# Side-chain swaps in a minibinder against an Acinetobacter DUF551 protein

The target was a DUF551 domain-containing protein from Acinetobacter.

Target sequence: MTLNEREAFWLEQLPIFKENYICLAQLDAVEFNNETGNFDALTADAIGFDLDDILEAYHSVNTGWAMWLRAKSLEKAKAQAVPEWISVEDEEPPLDEMVLICWSDSPDVQPEMDYMACDEDLNHIWVNFESDPPTHWMLFHKVPSNKESQK

Starting binder sequence: SRAEVIEGFGRELERLYRERDVAAFEALYFRFSAFAPLSDHTPEAVRVRSDSHAMLRQLKKEQ

Predicted complex (target, then binder):
Amino acid sequence: MTLNEREAFWLEQLPIFKENYICLAQLDAVEFNNETGNFDALTADAIGFDLDDILEAYHSVNTGWAMWLRAKSLEKAKAQAVPEWISVEDEEPPLDEMVLICWSDSPDVQPEMDYMACDEDLNHIWVNFESDPPTHWMLFHKVPSNKESQK
Amino acid sequence: SRAEVIEGFGRELERLYRERDVAAFEALYFRFSAFAPLSDHTPEAVRVRSDSHAMLRQLKKEQ
């Protein structure tokens, strides 16, 4: 993950973390530092808190933030590892585009490839499996980027 | 002709289906698929492919 991607992730997660933090009053004792990706303690004079309370907030908020980011990073990685099949009943595939297809009642039959087309009567049909229409489809994953994948 | 060969595959696949010979059916289905791949959009190839795929799924459900 690049520095720009990491900063984008922080900016995405920061407001959600603040909204869900267990002790909202502690957030008043700290301020997020975009250069470090952590929270800095505010001065006691500026916010009227006792120094011990500020130090407690500083450690607690930063520990929570670190755990929040780790949990969200693992959640994102887990979601990317699970392919998503789309039910034809919920959403039809784009016409004239080759897609992966499968039959949910036949898990021991391998997925196939087909495309949906519009016939002369404006009916949507699967070109290669018209008499055995699939139940689910998904788009092919894009090939890797030329800059990153060709090395 | 190529069409006649494809129709012959179709008849033999249908016979094996009626006999419930799953192993023979599946072997012949893959031979047919090699002979008439998905790029073969002739009406006879599409029909035999689609019909025999439905039969294969039914045979596998019955196992």

All structures and outcomes described here were predicted, and none came from a binding measurement.

## Helix 2, helix 3 and the loop between them

The first variant carried p.Leu28Ala in helix 2 of the binder and ranked about level with its parent, the starting design. Neither leucine nor alanine held a lasting contact with the target. Elsewhere, binder His41 settled against target Val127 and binder Ser50 against target Ser131, to no evident benefit. The swap was not kept.

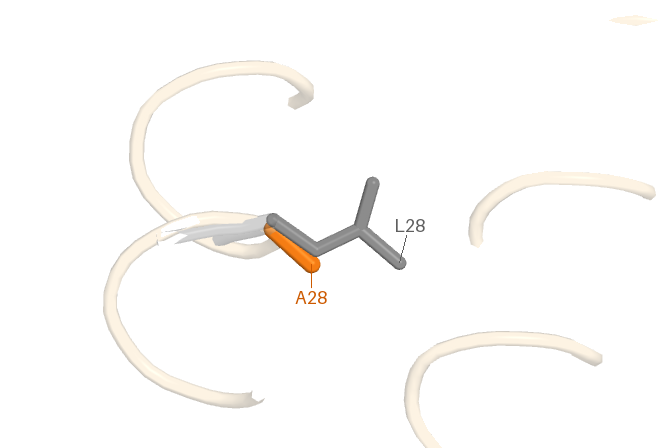
The swap p.Leu28Ala, with the old side chain gray and the new one orange; target residues, blue in close-ups, are too distant to appear here. Dashes in these pictures mark polar contacts in a single prediction; the discussion ignores those that don't recur across predictions.

In helix 3, p.Arg57Glu was predicted to impair binding. Arg57 had rested against target Trp103, Ser106 and Val109, hydrogen-bonded to Ser106 and formed salt bridges with Asp105 and Asp132. With glutamate, the binder could not be placed reliably on the target. A negative charge between two aspartates probably turned attraction into repulsion, and the parent kept its arginine.

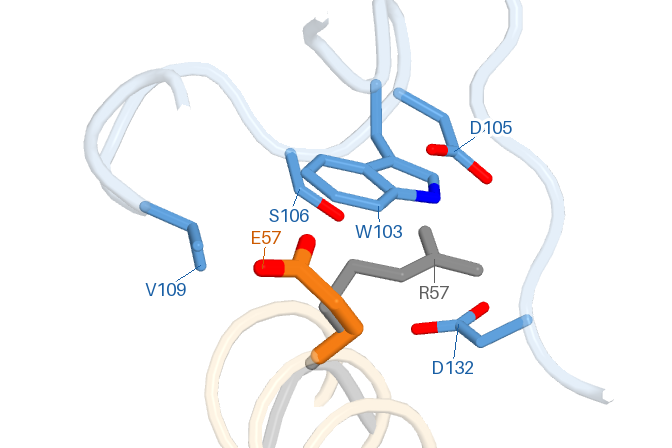
The swap p.Arg57Glu, overlaid on the parent's pose, with target Trp103, Asp105, Ser106, Val109 and Asp132.

The loop swap p.Ala36Val left the ranking essentially unchanged and was dropped. Neither side chain engaged the target steadily. Binder Leu38 gained a backbone hydrogen bond to target Asn128 and binder His41 met target Val127, while binder Arg49 lost its hydrogen bond to Asn128. These shifts may have offset one another.

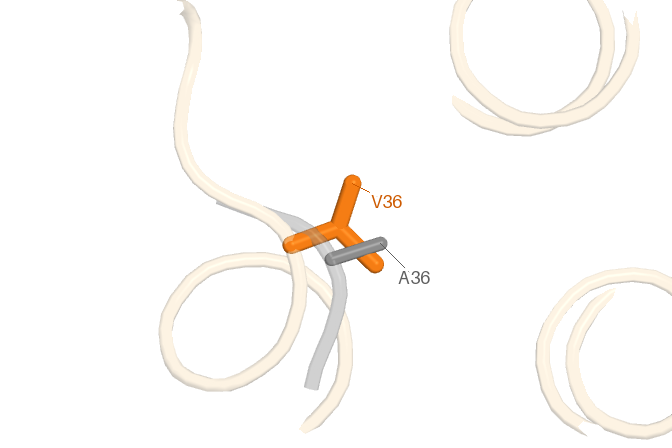
The swap p.Ala36Val, with no target residue near enough to draw.

Together, p.Leu38Phe and p.Arg57Tyr ranked lower than the parent and were discarded. Leu38 had lain against target Asn128, and Arg57 had bridged target Asp105 and Asp132; the variant had no dependable binding mode. Tyrosine cannot supply those salt bridges, which could explain the result, although the bulkier ring at position 38 may also have contributed.

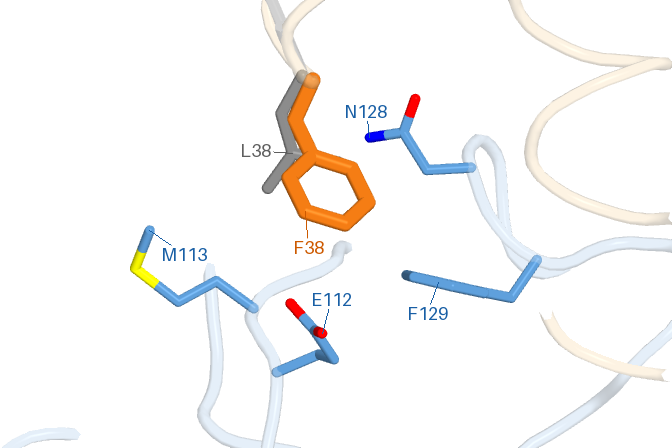
The swap p.Leu38Phe, overlaid on the parent's pose, with target Glu112, Met113, Asn128 and Phe129.

On its own, p.Leu38Thr made no appreciable difference to predicted binding. Leucine's packing against target Asn128 gave way to a backbone hydrogen bond with the same residue, suggesting that this loop position did not require a large hydrophobic side chain. Leu38 stayed in the parent.

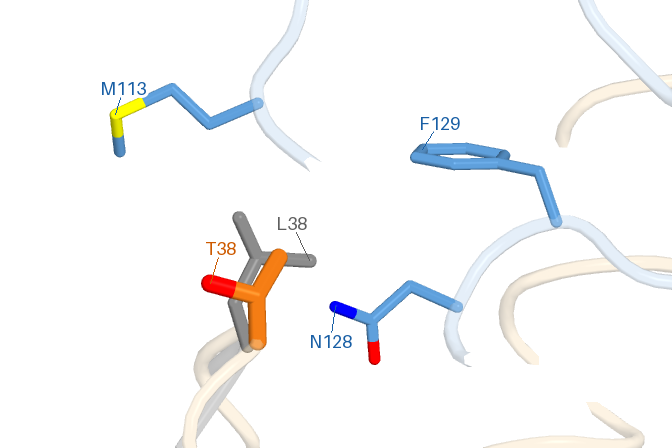
The swap p.Leu38Thr beside target Met113, Asn128 and Phe129.

## Helix 3 and the target loops

A variant combining p.His53Arg and p.Lys61Ala ranked lower and was set aside. His53 had nestled against target Trp103 and Phe129 and hydrogen-bonded to Asp132, while binder Lys61 had formed a salt bridge with target Asp105. The new complex was too uncertain to interpret. Losing the compact ring, the lysine's charge or both could have been responsible.

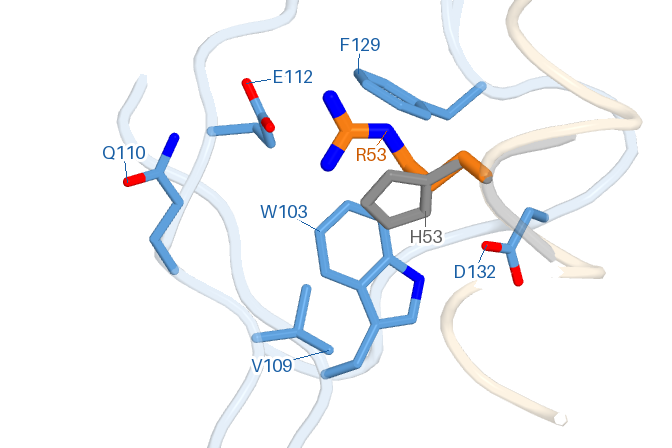
The swap p.His53Arg, overlaid on the parent's pose, with target residues including Trp103, Phe129 and Asp132.

Pairing p.His53Val with p.Arg57Leu was predicted to impair binding, so the parent stood. Both original residues had combined contact with target Trp103 and a polar bond to target Asp132. Their aliphatic replacements yielded no trustworthy placement. Hydrophobic bulk alone seemed a poor match for this aromatic and acidic patch, though the two effects could not be separated.

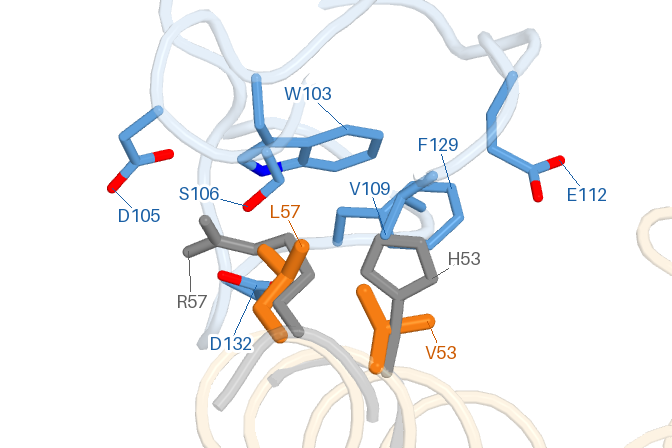
The swaps p.His53Val and p.Arg57Leu, overlaid on the parent's pose, with target residues including Trp103, Asp105, Phe129 and Asp132.

With p.Ala54His and p.Arg57Lys, the design ranked lower, and neither swap was retained. Ala54 had sat against target Asp132 and made a backbone hydrogen bond to it, beside the salt bridge from binder Arg57. The variant's position on the target was uncertain. Histidine may have crowded the aspartate, or lysine, despite its charge, may have failed to replace arginine's broad hydrogen-bonding group.

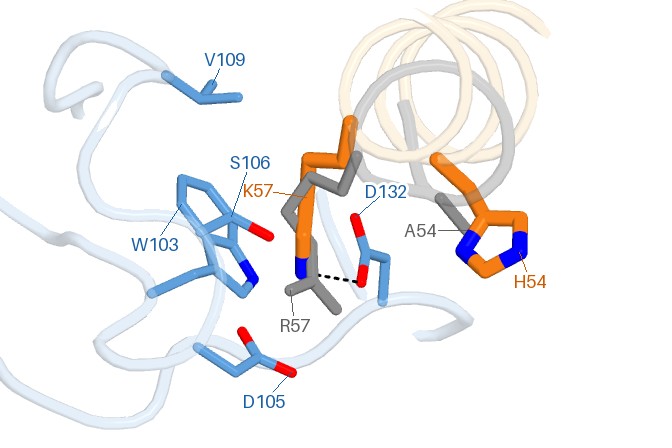
The swaps p.Ala54His and p.Arg57Lys with target Trp103, Asp105, Ser106, Val109 and Asp132.

The combination of p.Ser50Arg and p.Asp51Tyr ranked below the parent and went no further. Ser50 had touched target Phe129 and hydrogen-bonded to the backbone of Glu130, Ser131 and Asp132, and binder Asp51 had also bonded to target Ser131. No convincing complex emerged for the variant. One or both larger side chains probably disturbed this close approach.

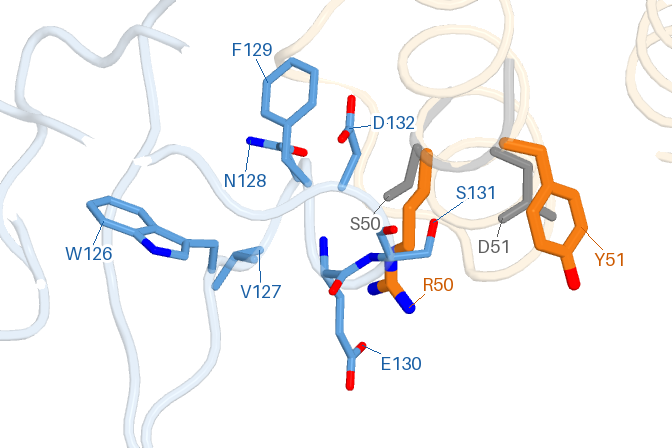
The swaps p.Ser50Arg and p.Asp51Tyr, overlaid on the parent's pose, with the target stretch from Trp126 to Asp132.

Earlier in helix 3, p.Val46Arg was predicted to improve binding, and this variant became the parent. Valine had only grazed target Val127 and Asn128. Arginine lay against Val127 and hydrogen-bonded to its backbone, so the gain plausibly came from a longer reach combined with a polar tip.

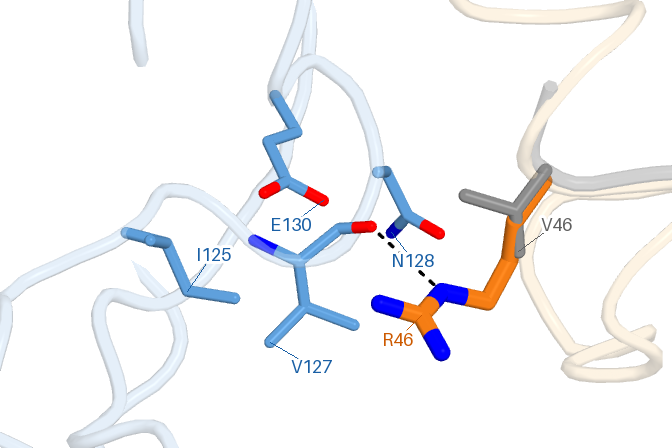
The swap p.Val46Arg with target Ile125, Val127, Asn128 and Glu130.

Made alone in the new parent, p.His53Arg ranked far lower and was rejected. Histidine's contacts with target Trp103, Phe129 and Asp132 gave way to an unreliable placement. Binder Lys61 was intact this time, so the loss belonged to position 53. Arginine could in principle pair with the aspartate, which suggested that histidine's compact shape mattered more than added positive charge.

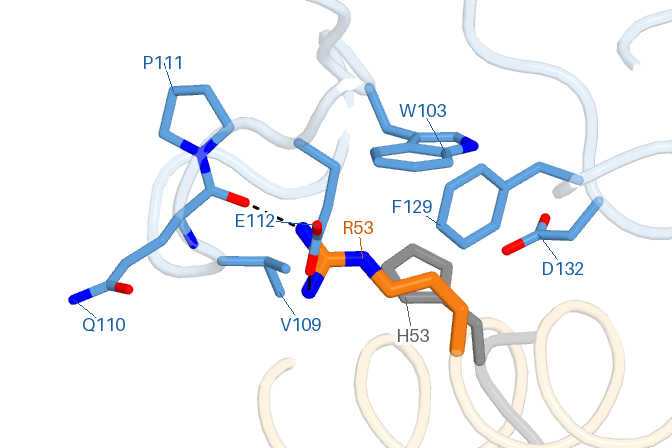
The swap p.His53Arg among target residues including Trp103, Glu112, Phe129 and Asp132.

The swap p.Arg46Trp was predicted to impair binding severely, and Arg46 remained. Arginine had contacted target Val127 and bonded to its backbone, whereas the tryptophan variant found no well-defined binding mode. Taken with the original valine, this suggested that the site rewarded flexible, polar reach and poorly accommodated a broad, rigid ring.

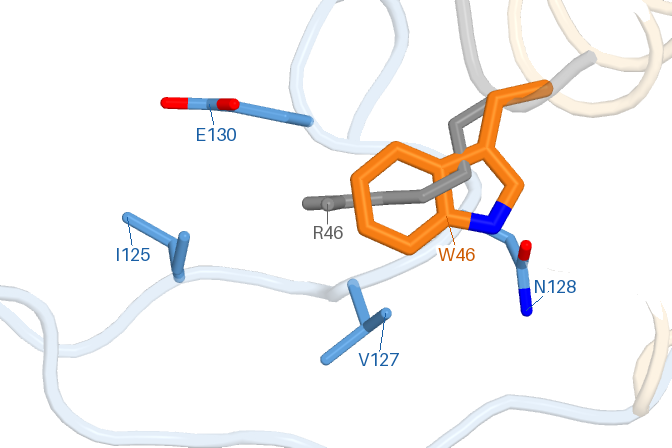
The swap p.Arg46Trp with target Ile125, Val127, Asn128 and Glu130.

Introducing p.Ser50Asn lowered the ranking, so serine was retained. Its hydrogen bonds had engaged the target backbone from Glu130 to Asp132, but with asparagine the docking became uncertain. Polarity alone was apparently insufficient. As in the earlier pair containing Arg50, a larger side chain may not have fitted so near the target loop.

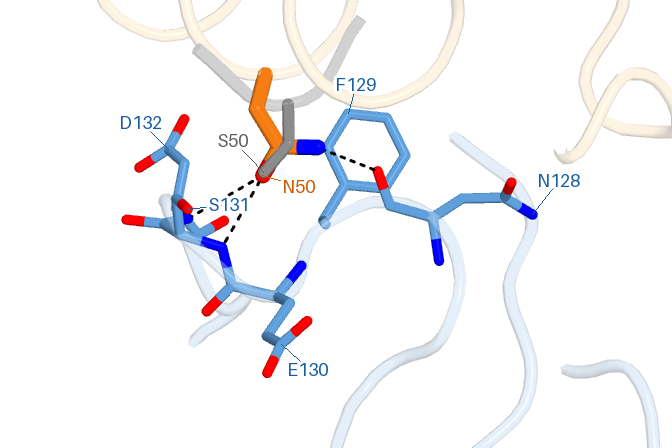
The swap p.Ser50Asn with the target stretch from Asn128 to Asp132.

## The binder's N-terminus and the surface around target Asn128

Near the binder's N-terminus, p.Val5Thr ranked higher and joined Arg46 in the parent. Neither residue at position 5 made a persistent target contact. Binder Arg46 traded its hydrogen bond to the target Val127 backbone for one to target Tyr115. Packing was lost between binder His41 and target Tyr115, and between binder Lys61 and target Asp105. These indirect changes did not clearly explain the gain.

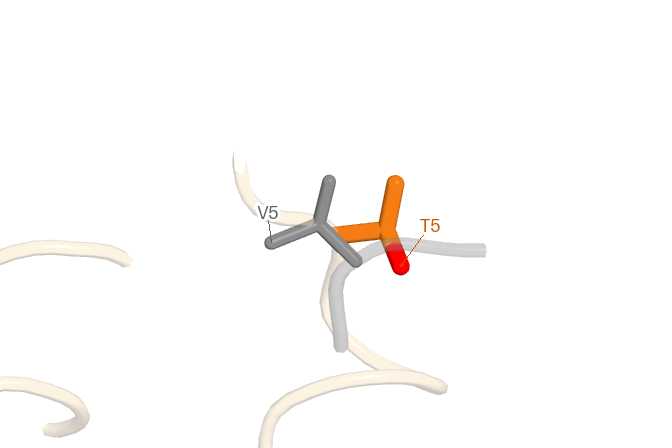
The swap p.Val5Thr, with no target residue close enough to show.

Back in helix 3, p.Arg49Leu was predicted to impair binding and was not adopted. Leucine still leaned on target Asn128 and Phe129 but lacked arginine's hydrogen bond to Asn128. Hydrogen bonds from binder Arg46 to target Tyr115 and from binder Ser50 to the target Glu130 backbone also disappeared, as did binder Leu38's contact with target Met113. New contacts, including a hydrogen bond from binder Tyr29 to target Glu112, apparently did not compensate for the disrupted polar network.

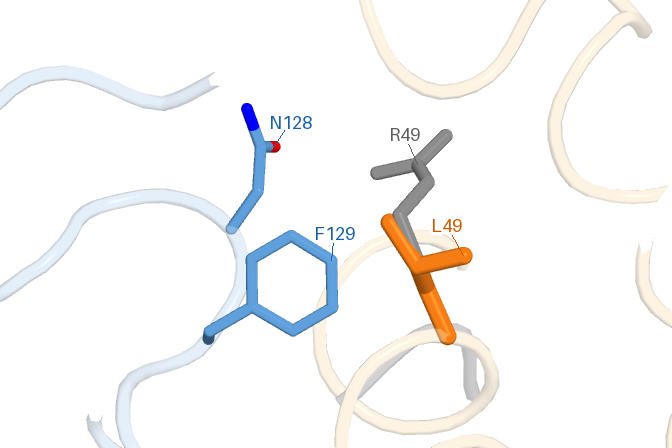
The swap p.Arg49Leu beside target Asn128 and Phe129.

A variant with p.Phe30Asp and p.Glu44Val ranked about the same as the parent and did not replace it. Phe30, in helix 2, had touched target Gln110, while aspartate made no stable contact; neither residue at position 44 made one either. Binder Arg46 gained a hydrogen bond to target Asn128 as binder Arg49 lost its packing there, and binder Lys61 again rested against target Asp105. The Gln110 contact appeared dispensable.

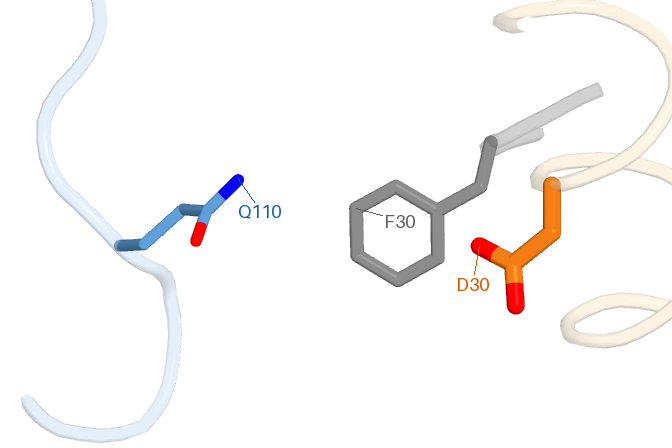
The swap p.Phe30Asp beside target Gln110.

Combining p.Phe30Asp with p.His41Gln was predicted to improve binding, and both were kept. Position 30 again lost its contact with target Gln110. In the binder loop, Gln41 hydrogen-bonded to target Asn128, whereas the parent's histidine had no consistent partner. Binder Arg49 lost contact with target Phe129, and binder Ser50 lost its bond to the target Asp132 backbone. The new hydrogen bond offered a plausible explanation, but neither swap was tested alone, so the gain belonged to the pair.

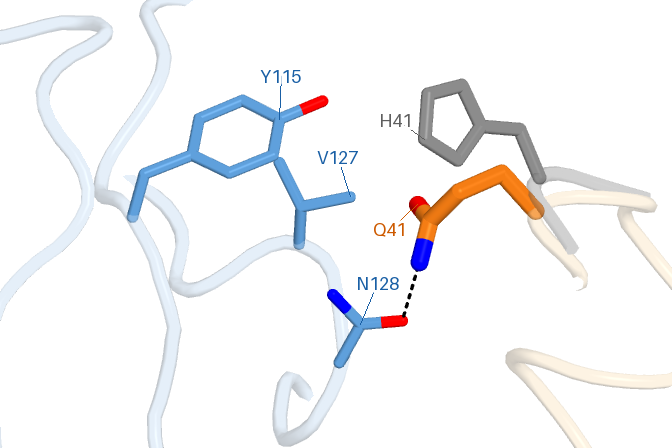
The swap p.His41Gln with target Tyr115, Val127 and Asn128.

## The interface as a whole

The best design carried p.Val5Thr, p.Phe30Asp, p.His41Gln and p.Val46Arg. It ranked far higher than the start, and its interface was predicted with confidence.

Final binder sequence: SRAETIEGFGRELERLYRERDVAAFEALYDRFSAFAPLSDQTPEARRVRSDSHAMLRQLKKEQ

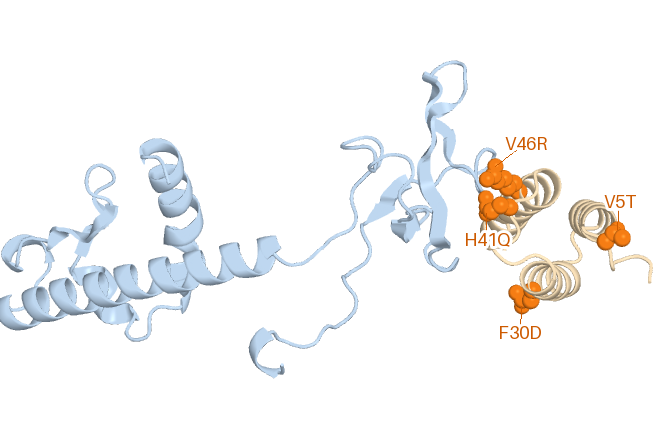
The final complex, with the target pale blue, the binder pale orange and side chains that differ from the start shown as orange spheres.

The predictions favored an interface carried by binder helix 3, with a small serine at position 50 against the target backbone, histidine at 53 against target Trp103 and Phe129, and arginine at 57 between target Asp105 and Asp132. Binder Asp51, Ala54, Lys60 and Lys61 added contacts whose individual value was not tested.

Around target Tyr115, Val127 and Asn128, they favored flexible hydrogen-bond donors on the binder: Arg46, Arg49 and, in combination with Asp30, Gln41. Binder Thr5 was also preferred, for unclear reasons, while positions 28, 36 and 38 tolerated the single swaps tried.

On these predictions, the changes to avoid in the binder were a larger residue at 50, arginine at 53, a negative charge at 57, tryptophan at 46 and leucine at 49. Every variant that replaced Ser50, His53 or Arg57 ranked lower, whether the swap came alone or in a pair.